# Binder mutations against a GYD domain-containing protein

The target was a GYD domain-containing protein from a Chloroflexota bacterium.

Target sequence: MATYIMLLKWTQQGVRAVTEAPDRIKQNRATADQMGIRSVGIWVTMGEYDLAAVFDAPDDQTMAAFALAVARRENSTSQTMRAFSEDEFVQIASGLPKDAGG

Starting minibinder: SEELDELVDELIDRLREAKREAQEFIQAAKENGDDNVEAAKSIAFFALFAVMEAAASELLEEAGDDSDEFYEEFDRLFDVFQEAINEIMNS

Predicted complex (target, then binder):
Amino acid sequence: MATYIMLLKWTQQGVRAVTEAPDRIKQNRATADQMGIRSVGIWVTMGEYDLAAVFDAPDDQTMAAFALAVARRENSTSQTMRAFSEDEFVQIASGLPKDAGG
Amino acid sequence: SEELDELVDELIDRLREAKREAQEFIQAAKENGDDNVEAAKSIAFFALFAVMEAAASELLEEAGDDSDEFYEEFDRLFDVFQEAINEIMNS
Repeated sequence: MATYIMLLKWTQQGVRAVTEAPDRIKQNRATADQMGIRSVGIWVTMGEYDLAAVFDAPDDQTMAAFALAVARRENSTSQTMRAFSEDEFVQIASGLPKDAGG
Repeated sequence: SEELDELVDELIDRLREAKREAQEFIQAAKENGDDNVEAAKSIAFFALFAVMEAAASELLEEAGDDSDEFYEEFDRLFDVFQEAINEIMNS
């Protein structure tokens, strides 16, 4: 499982139907569930973005498929970031998972 | 429309260029040792996905309120992306 942060901006069309947004979020959570993606948290936000969400997904391909399915259905734009915990980043910065090929 | 067709062609070119860069990146990792290949594929995959997500955003803005045209062109972009991912992940 890996962690991802997803930031969404609703289009003008999506804002016009803002009363339907709770149902759209619920549908997207159900789609994530079906794909084995855990919704860690979802926030409707104020500022440049309209929604921020954190997901745990089995791999990058599964998360990408979900994000693109959402983009296709919701009339919204999104930016998806793979997030590394502090401990994961320490391992990445070390650059030394194994020296067998060196 | 002609404007949308030109944009989609441009977006497809960006996806194909990103695929070529990903393939070169993975090939360089293979030359430096097998242990680096899976990390390189993961990095390359996400770089290619970032290009696709940006392309989808540009398409949505250009298509405006024409949802049917958006869905048709989005599916075309997605097919190119999926083909590119299959090539780099199966390498």

All structures and effects on binding come from computer models, and none was tested experimentally.

## The binder's second helix

With the starting design as the baseline, Phe49Leu lowered predicted affinity. The binder's phenylalanine had rested against the target's Ala64, Ala67, Leu68 and Thr80, and with leucine the complex could not be modeled reliably. Leucine is also hydrophobic, but was probably too small to cover that patch.

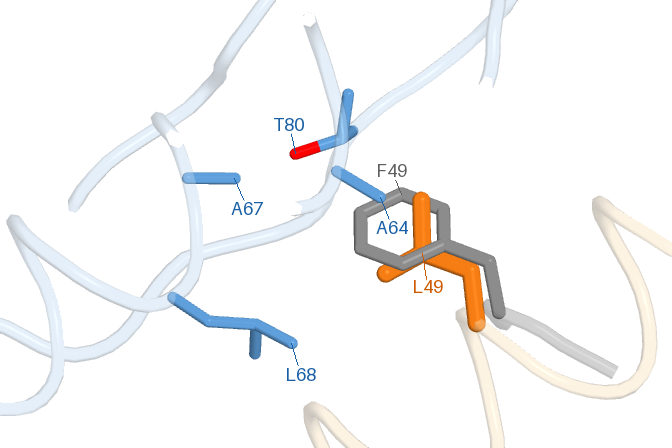
Phe49Leu near target Ala64, Ala67, Leu68 and Thr80, with the old side chain gray, the new one orange and target residues blue. In every panel, a dashed line is a polar contact in that particular model; the text counts only contacts that most of the models share.

Here's what Glu53Ile did: it sharply lowered predicted affinity. The glutamate had hydrogen-bonded to a target strand, through Ser78 and both the side chain and backbone of Thr80. Isoleucine's side chain cannot make such bonds, which may explain why no dependable placement emerged.

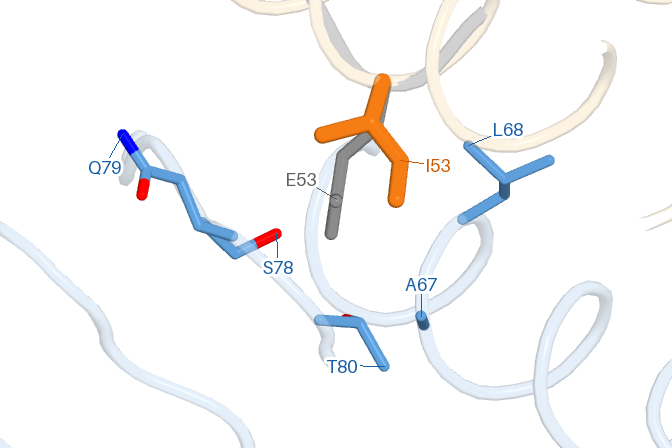
Glu53Ile, overlaid on the earlier pose, near target Ser78, Gln79 and Thr80.

Once Leu60Gln was introduced, the modeled interaction strengthened, and this variant became the running best. Leucine had touched the target's Thr11 and Thr77, while glutamine kept only Thr11. A polar side chain may suit these polar surroundings, though the contacts alone did not explain the gain.

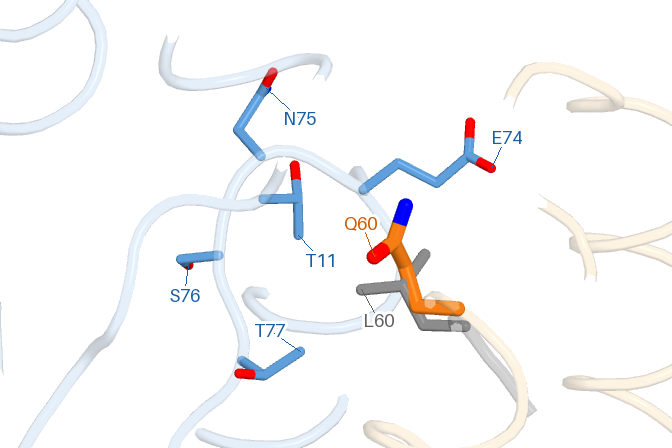
Leu60Gln near target Thr11, Ser76 and Thr77.

## Around the target's Arg72 and Leu68

When the binder acquired Ser67Thr and Phe74Leu, the predicted complex was much less stable. The binder's Ser67, in a loop, had hydrogen-bonded to the target's Glu74. Its Phe74, on the third helix, had lain against the target's Leu68, Ala71 and Arg72. The variant's position was uncertain, and although losing the ring was a plausible cause, the two mutations could not be separated.

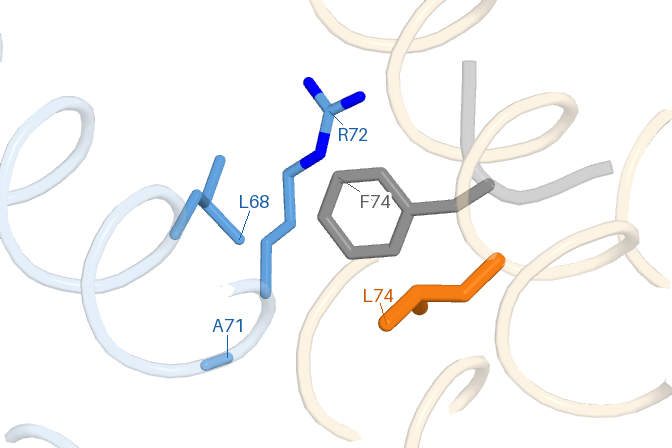
Phe74Leu near target Leu68, Ala71 and Arg72.

Put simply, Asp75Glu was predicted to make the binder stick less tightly. Aspartate had formed a salt bridge with the target's Arg72. Glutamate carries the same charge one carbon farther out, yet gave no trustworthy binding arrangement, suggesting that reach mattered as well as charge.

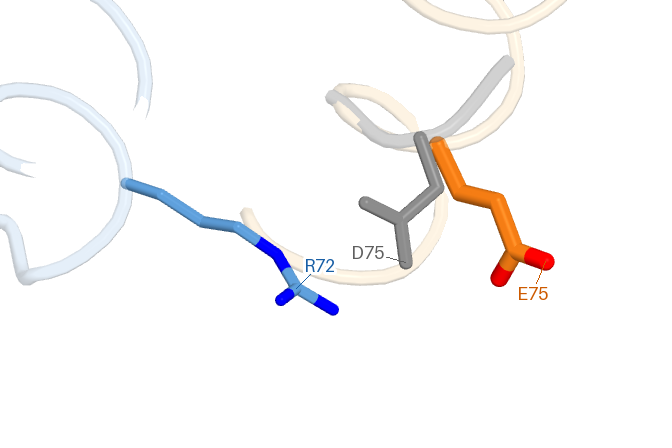
Asp75Glu near target Arg72.

For Phe49Asn together with Asp75Glu, the computed verdict was severe impairment. The ring beside the target's Leu68 and the aspartate paired with its Arg72 were both replaced, and the model found no convincing fit. Since Asp75Glu alone had cost less, a small polar asparagine on a largely hydrophobic patch probably added to the damage.

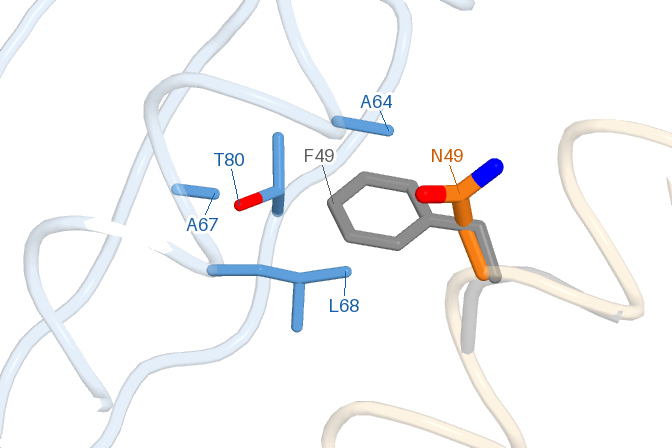
Phe49Asn, overlaid on the earlier pose, near target Ala64, Ala67, Leu68 and Thr80.

Relative to the running best, Phe70Tyr raised predicted affinity and was carried forward. The ring still lay against the target's Arg72 and Glu74, and the residue now hydrogen-bonded to the backbone of the target's Ala71. The added hydroxyl apparently supplied a polar anchor without sacrificing packing. The binder's Ser67 also gained a hydrogen bond to the target's Gln13.

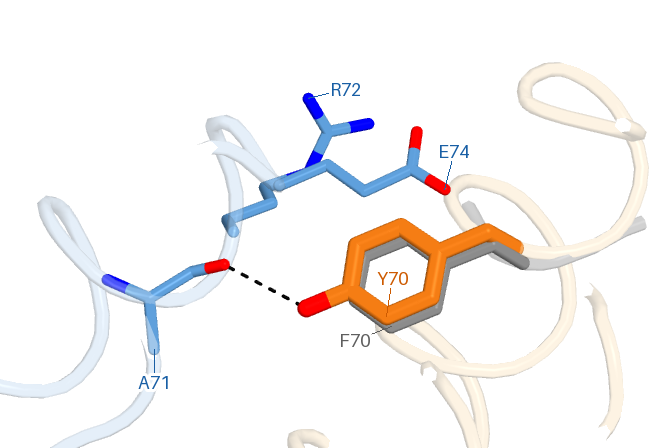
Phe70Tyr near target Ala71, Arg72 and Glu74.

## Along the second helix

What did Ser42Gln and Gln60His do together? They lowered predicted affinity. The binder's Ser42 had hydrogen-bonded to the target's Asp60, which glutamine merely grazed. Histidine kept the target's Thr11 and added contacts with its Glu74, Thr77 and Ala71 backbone, while the binder's Ser67 lost its bond to the target's Gln13. The lost bonds may have outweighed the additions, but neither mutation was tested alone.

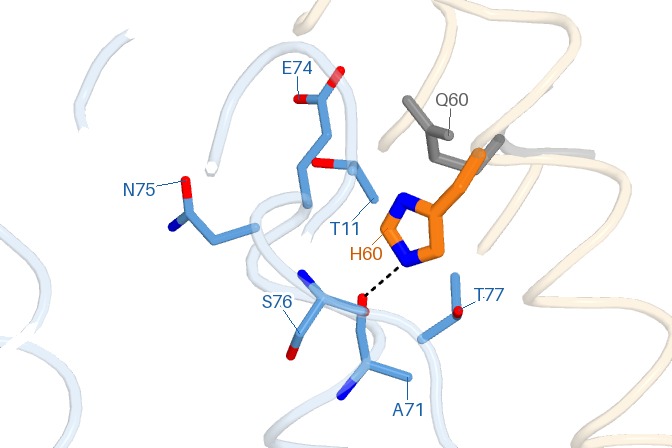
Gln60His near target Thr11, Ala71, Glu74 and Thr77.

With Glu53Met in place, the modeled interaction weakened greatly, and the binder's placement became unreliable. Methionine is long and flexible like glutamate, but lacks the carboxylate that had engaged the target's Ser78 and Thr80. Length alone did not seem sufficient.

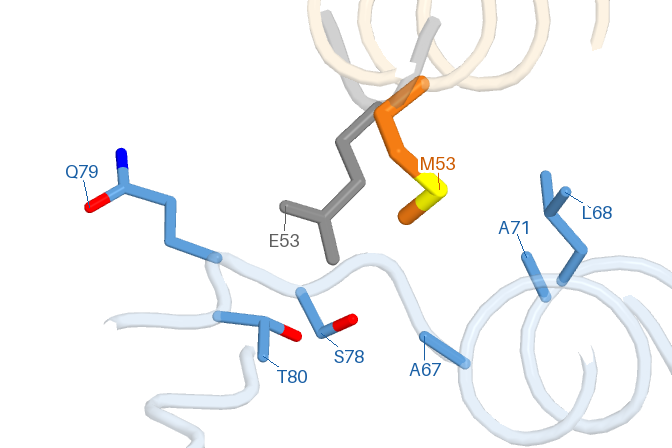
Glu53Met near target Ser78, Gln79 and Thr80.

Given Phe45Ser and Phe49Tyr, the complex was expected to be far less stable. The binder's Phe45 had covered the target's Asp60, Gln61 and Ala64, next to the patch under the binder's Phe49. Serine removed one ring, tyrosine added a hydroxyl to the other, and no clear arrangement remained. Either change could have disturbed the packing.

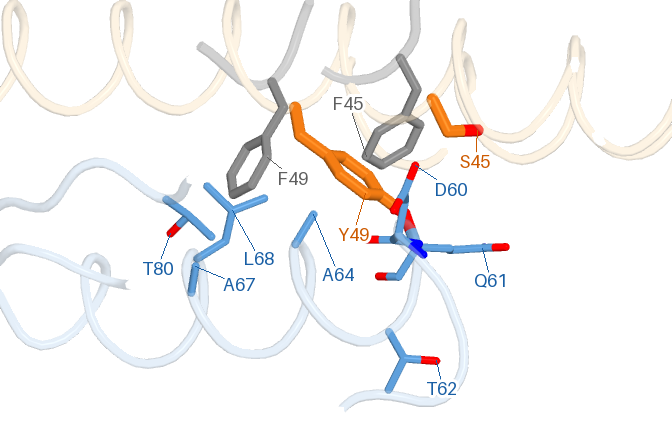
Phe45Ser and Phe49Tyr near target Asp60, Gln61, Ala64, Ala67, Leu68 and Thr80.

Asp9Ser with Ala56Ile made the binder stick more tightly in the prediction, giving a new running best. Position 9, on the first helix, had no steady target contact before or after. Alanine at 56 had none either, whereas isoleucine just brushed the target's Leu68 and Ala71.

Now look at the neighbors. The binder's Gln60 gained hydrogen bonds to the backbone of the target's Ala71 and Ser76, and the binder's Asp65 met the target's Gln13. Meanwhile, the binder's Ser57 left the target's Thr77, and its Ser67 lost its bonds to the target's Gln13 and Glu74. The bulkier isoleucine may have reseated this region, but the credit belonged to the pair.

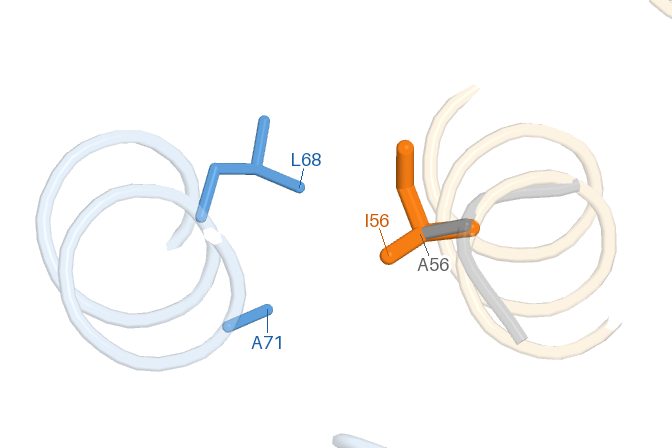
Ala56Ile near target Leu68 and Ala71.

## The third helix, the strand and the periphery

When Tyr70Phe was introduced, the predicted verdict was a large impairment. Phenylalanine retained the packing against the target's Arg72 and Glu74, but lost tyrosine's hydrogen bonds to the Ala71 and Arg72 backbone. The binder's Gln60 lost its backbone partners too, and renewed contacts with the target's Thr77 and Glu74 did not compensate. The hydroxyl seemed to support a wider polar network.

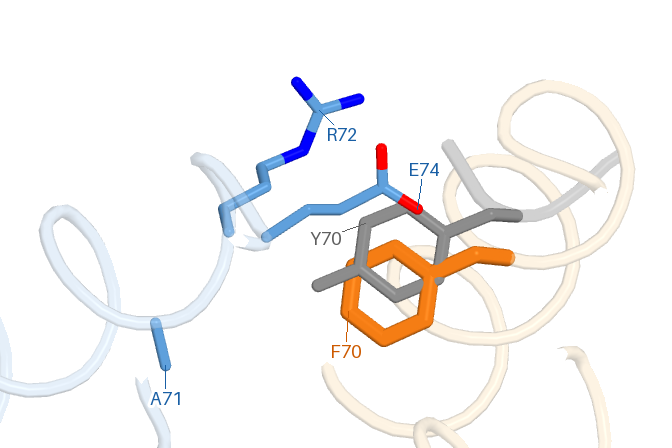
Tyr70Phe near target Ala71, Arg72 and Glu74.

Against the running best, Glu6Lys with Asp34Ala kept predicted affinity near baseline, and the pair was not retained. Neither the first-helix position nor the loop position had steady contact with the target, before or after, which probably explains why their charges mattered little.

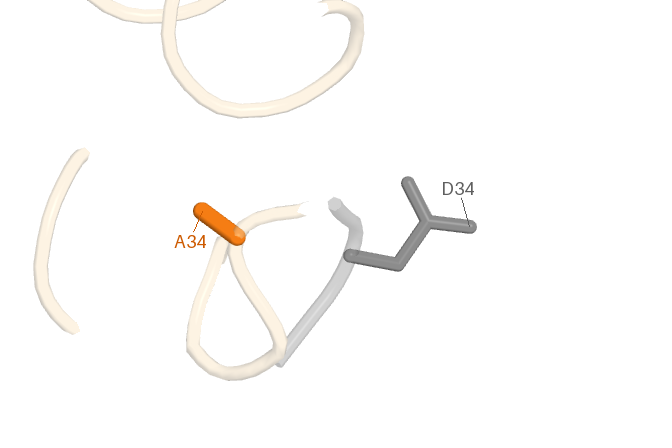
Asp34Ala, with the old binder overlaid on the new pose and no target residue close enough to draw.

Here's what Phe74Tyr did to the binder: it lowered predicted affinity considerably. Tyrosine gained a hydrogen bond to the backbone of the target's Leu68 and still touched Arg72, but lost phenylalanine's packing against Leu68 and Ala71. The binder's Ser42 also lost its bond to the target's Asp60. Notice that the substitution favored at position 70 was costly here, perhaps because the hydroxyl displaced the ring from a snug hydrophobic site.

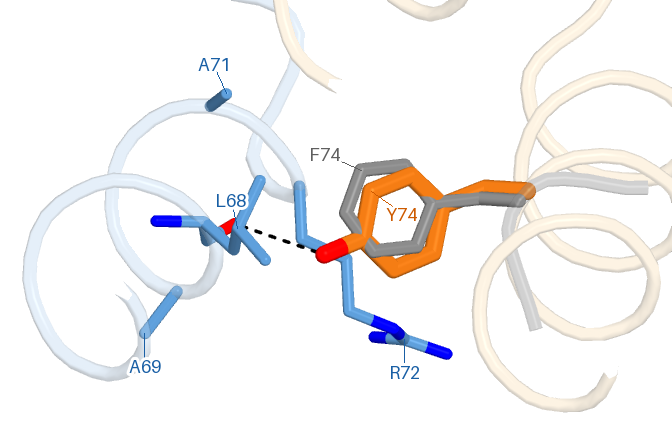
Phe74Tyr near target Leu68, Ala71 and Arg72.

Once Glu53Asp was introduced, the computed interaction weakened drastically, leaving no credible bound structure. Aspartate kept the charge but was probably too short to reach the target's Ser78 and Thr80. Taken with isoleucine and methionine, this suggested that the site needed both glutamate's length and its carboxylate.

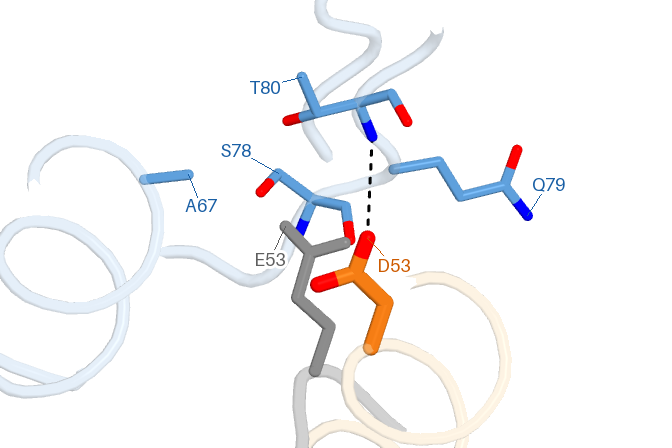
Glu53Asp near target Ser78, Gln79 and Thr80.

When the binder acquired Ala28Gln and Phe78Val, the predicted complex was more stable, and this variant became the running best. Position 28, on the first helix, made no steady target contact in either form. The binder's Phe78 had pressed against the target's Leu68, which valine only skimmed. The contacts did not explain the gain, and neither mutation could be credited individually.

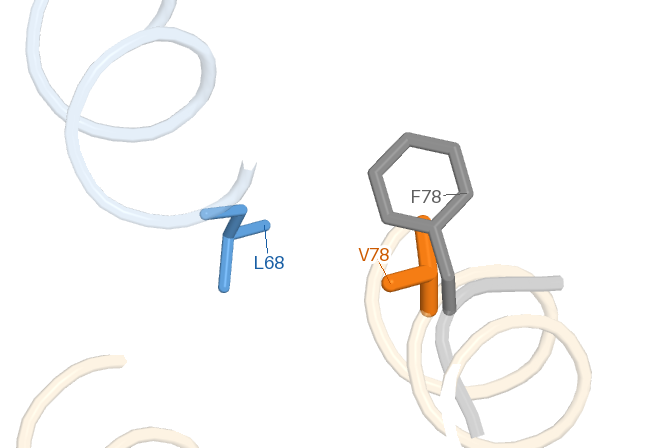
Phe78Val near target Leu68.

Gln60Met with Phe74Trp was predicted to make the binder stick much less tightly. Methionine traded glutamine's Thr11 contact and backbone hydrogen bonds for packing against the target's Ala71, Glu74 and Thr77. Tryptophan touched the same target residues as phenylalanine, while the binder's Asp65 lost its contact with the target's Gln13 and its salt bridge to Arg16. Lost polar bonds, crowding by the larger ring, or both could have been responsible.

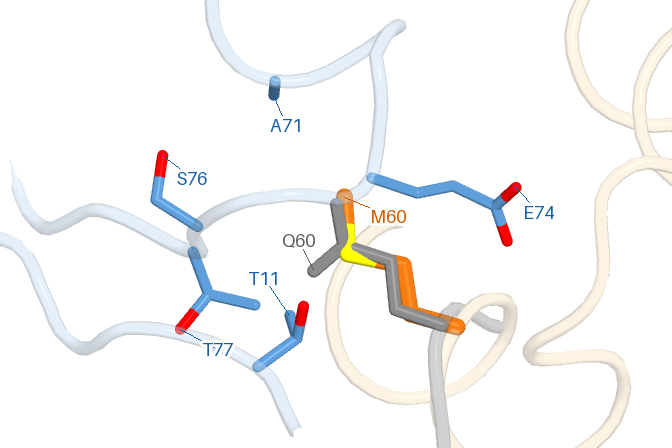
Gln60Met near target Thr11, Ala71, Glu74, Ser76 and Thr77.

## The interface as a whole

The overall best design carried Asp9Ser, Ala28Gln, Ala56Ile, Leu60Gln, Phe70Tyr and Phe78Val. Its interface was modeled confidently, and it was predicted to bind far better than the start.

Final sequence: SEELDELVSELIDRLREAKREAQEFIQQAKENGDDNVEAAKSIAFFALFAVMEAAISELQEEAGDDSDEYYEEFDRLVDVFQEAINEIMNS

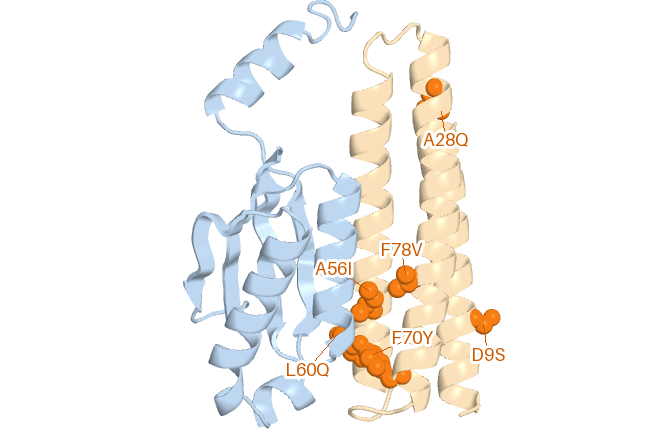
The final complex, with the target pale blue, the binder pale orange and side chains differing from the start as orange spheres.

So what did this target want? The predictions favored hydrophobic cover for its helix around Ala64 and Leu68, especially from phenylalanines at binder positions 49 and 74. The binder's Phe45, Met52 and Phe81 added to that cover, and Phe46 reached the target's strands, though none of these four was tested alone.

Around this core, the models favored polar side chains of the appropriate reach. The binder's Glu53 engaged the target's Ser78 and Thr80, and its Asp75 paired with the target's Arg72. Its Tyr70 and Gln60 hydrogen-bonded to the target's backbone around Ala71, and its Ser42 to the target's Asp60.

The predictions argued against shrinking the ring at binder position 49, adding a hydroxyl at 74 or removing the one at 70. They also disfavored hydrophobic replacements at 53, and changing the length of the acid at 53 or 75, even with the charge preserved.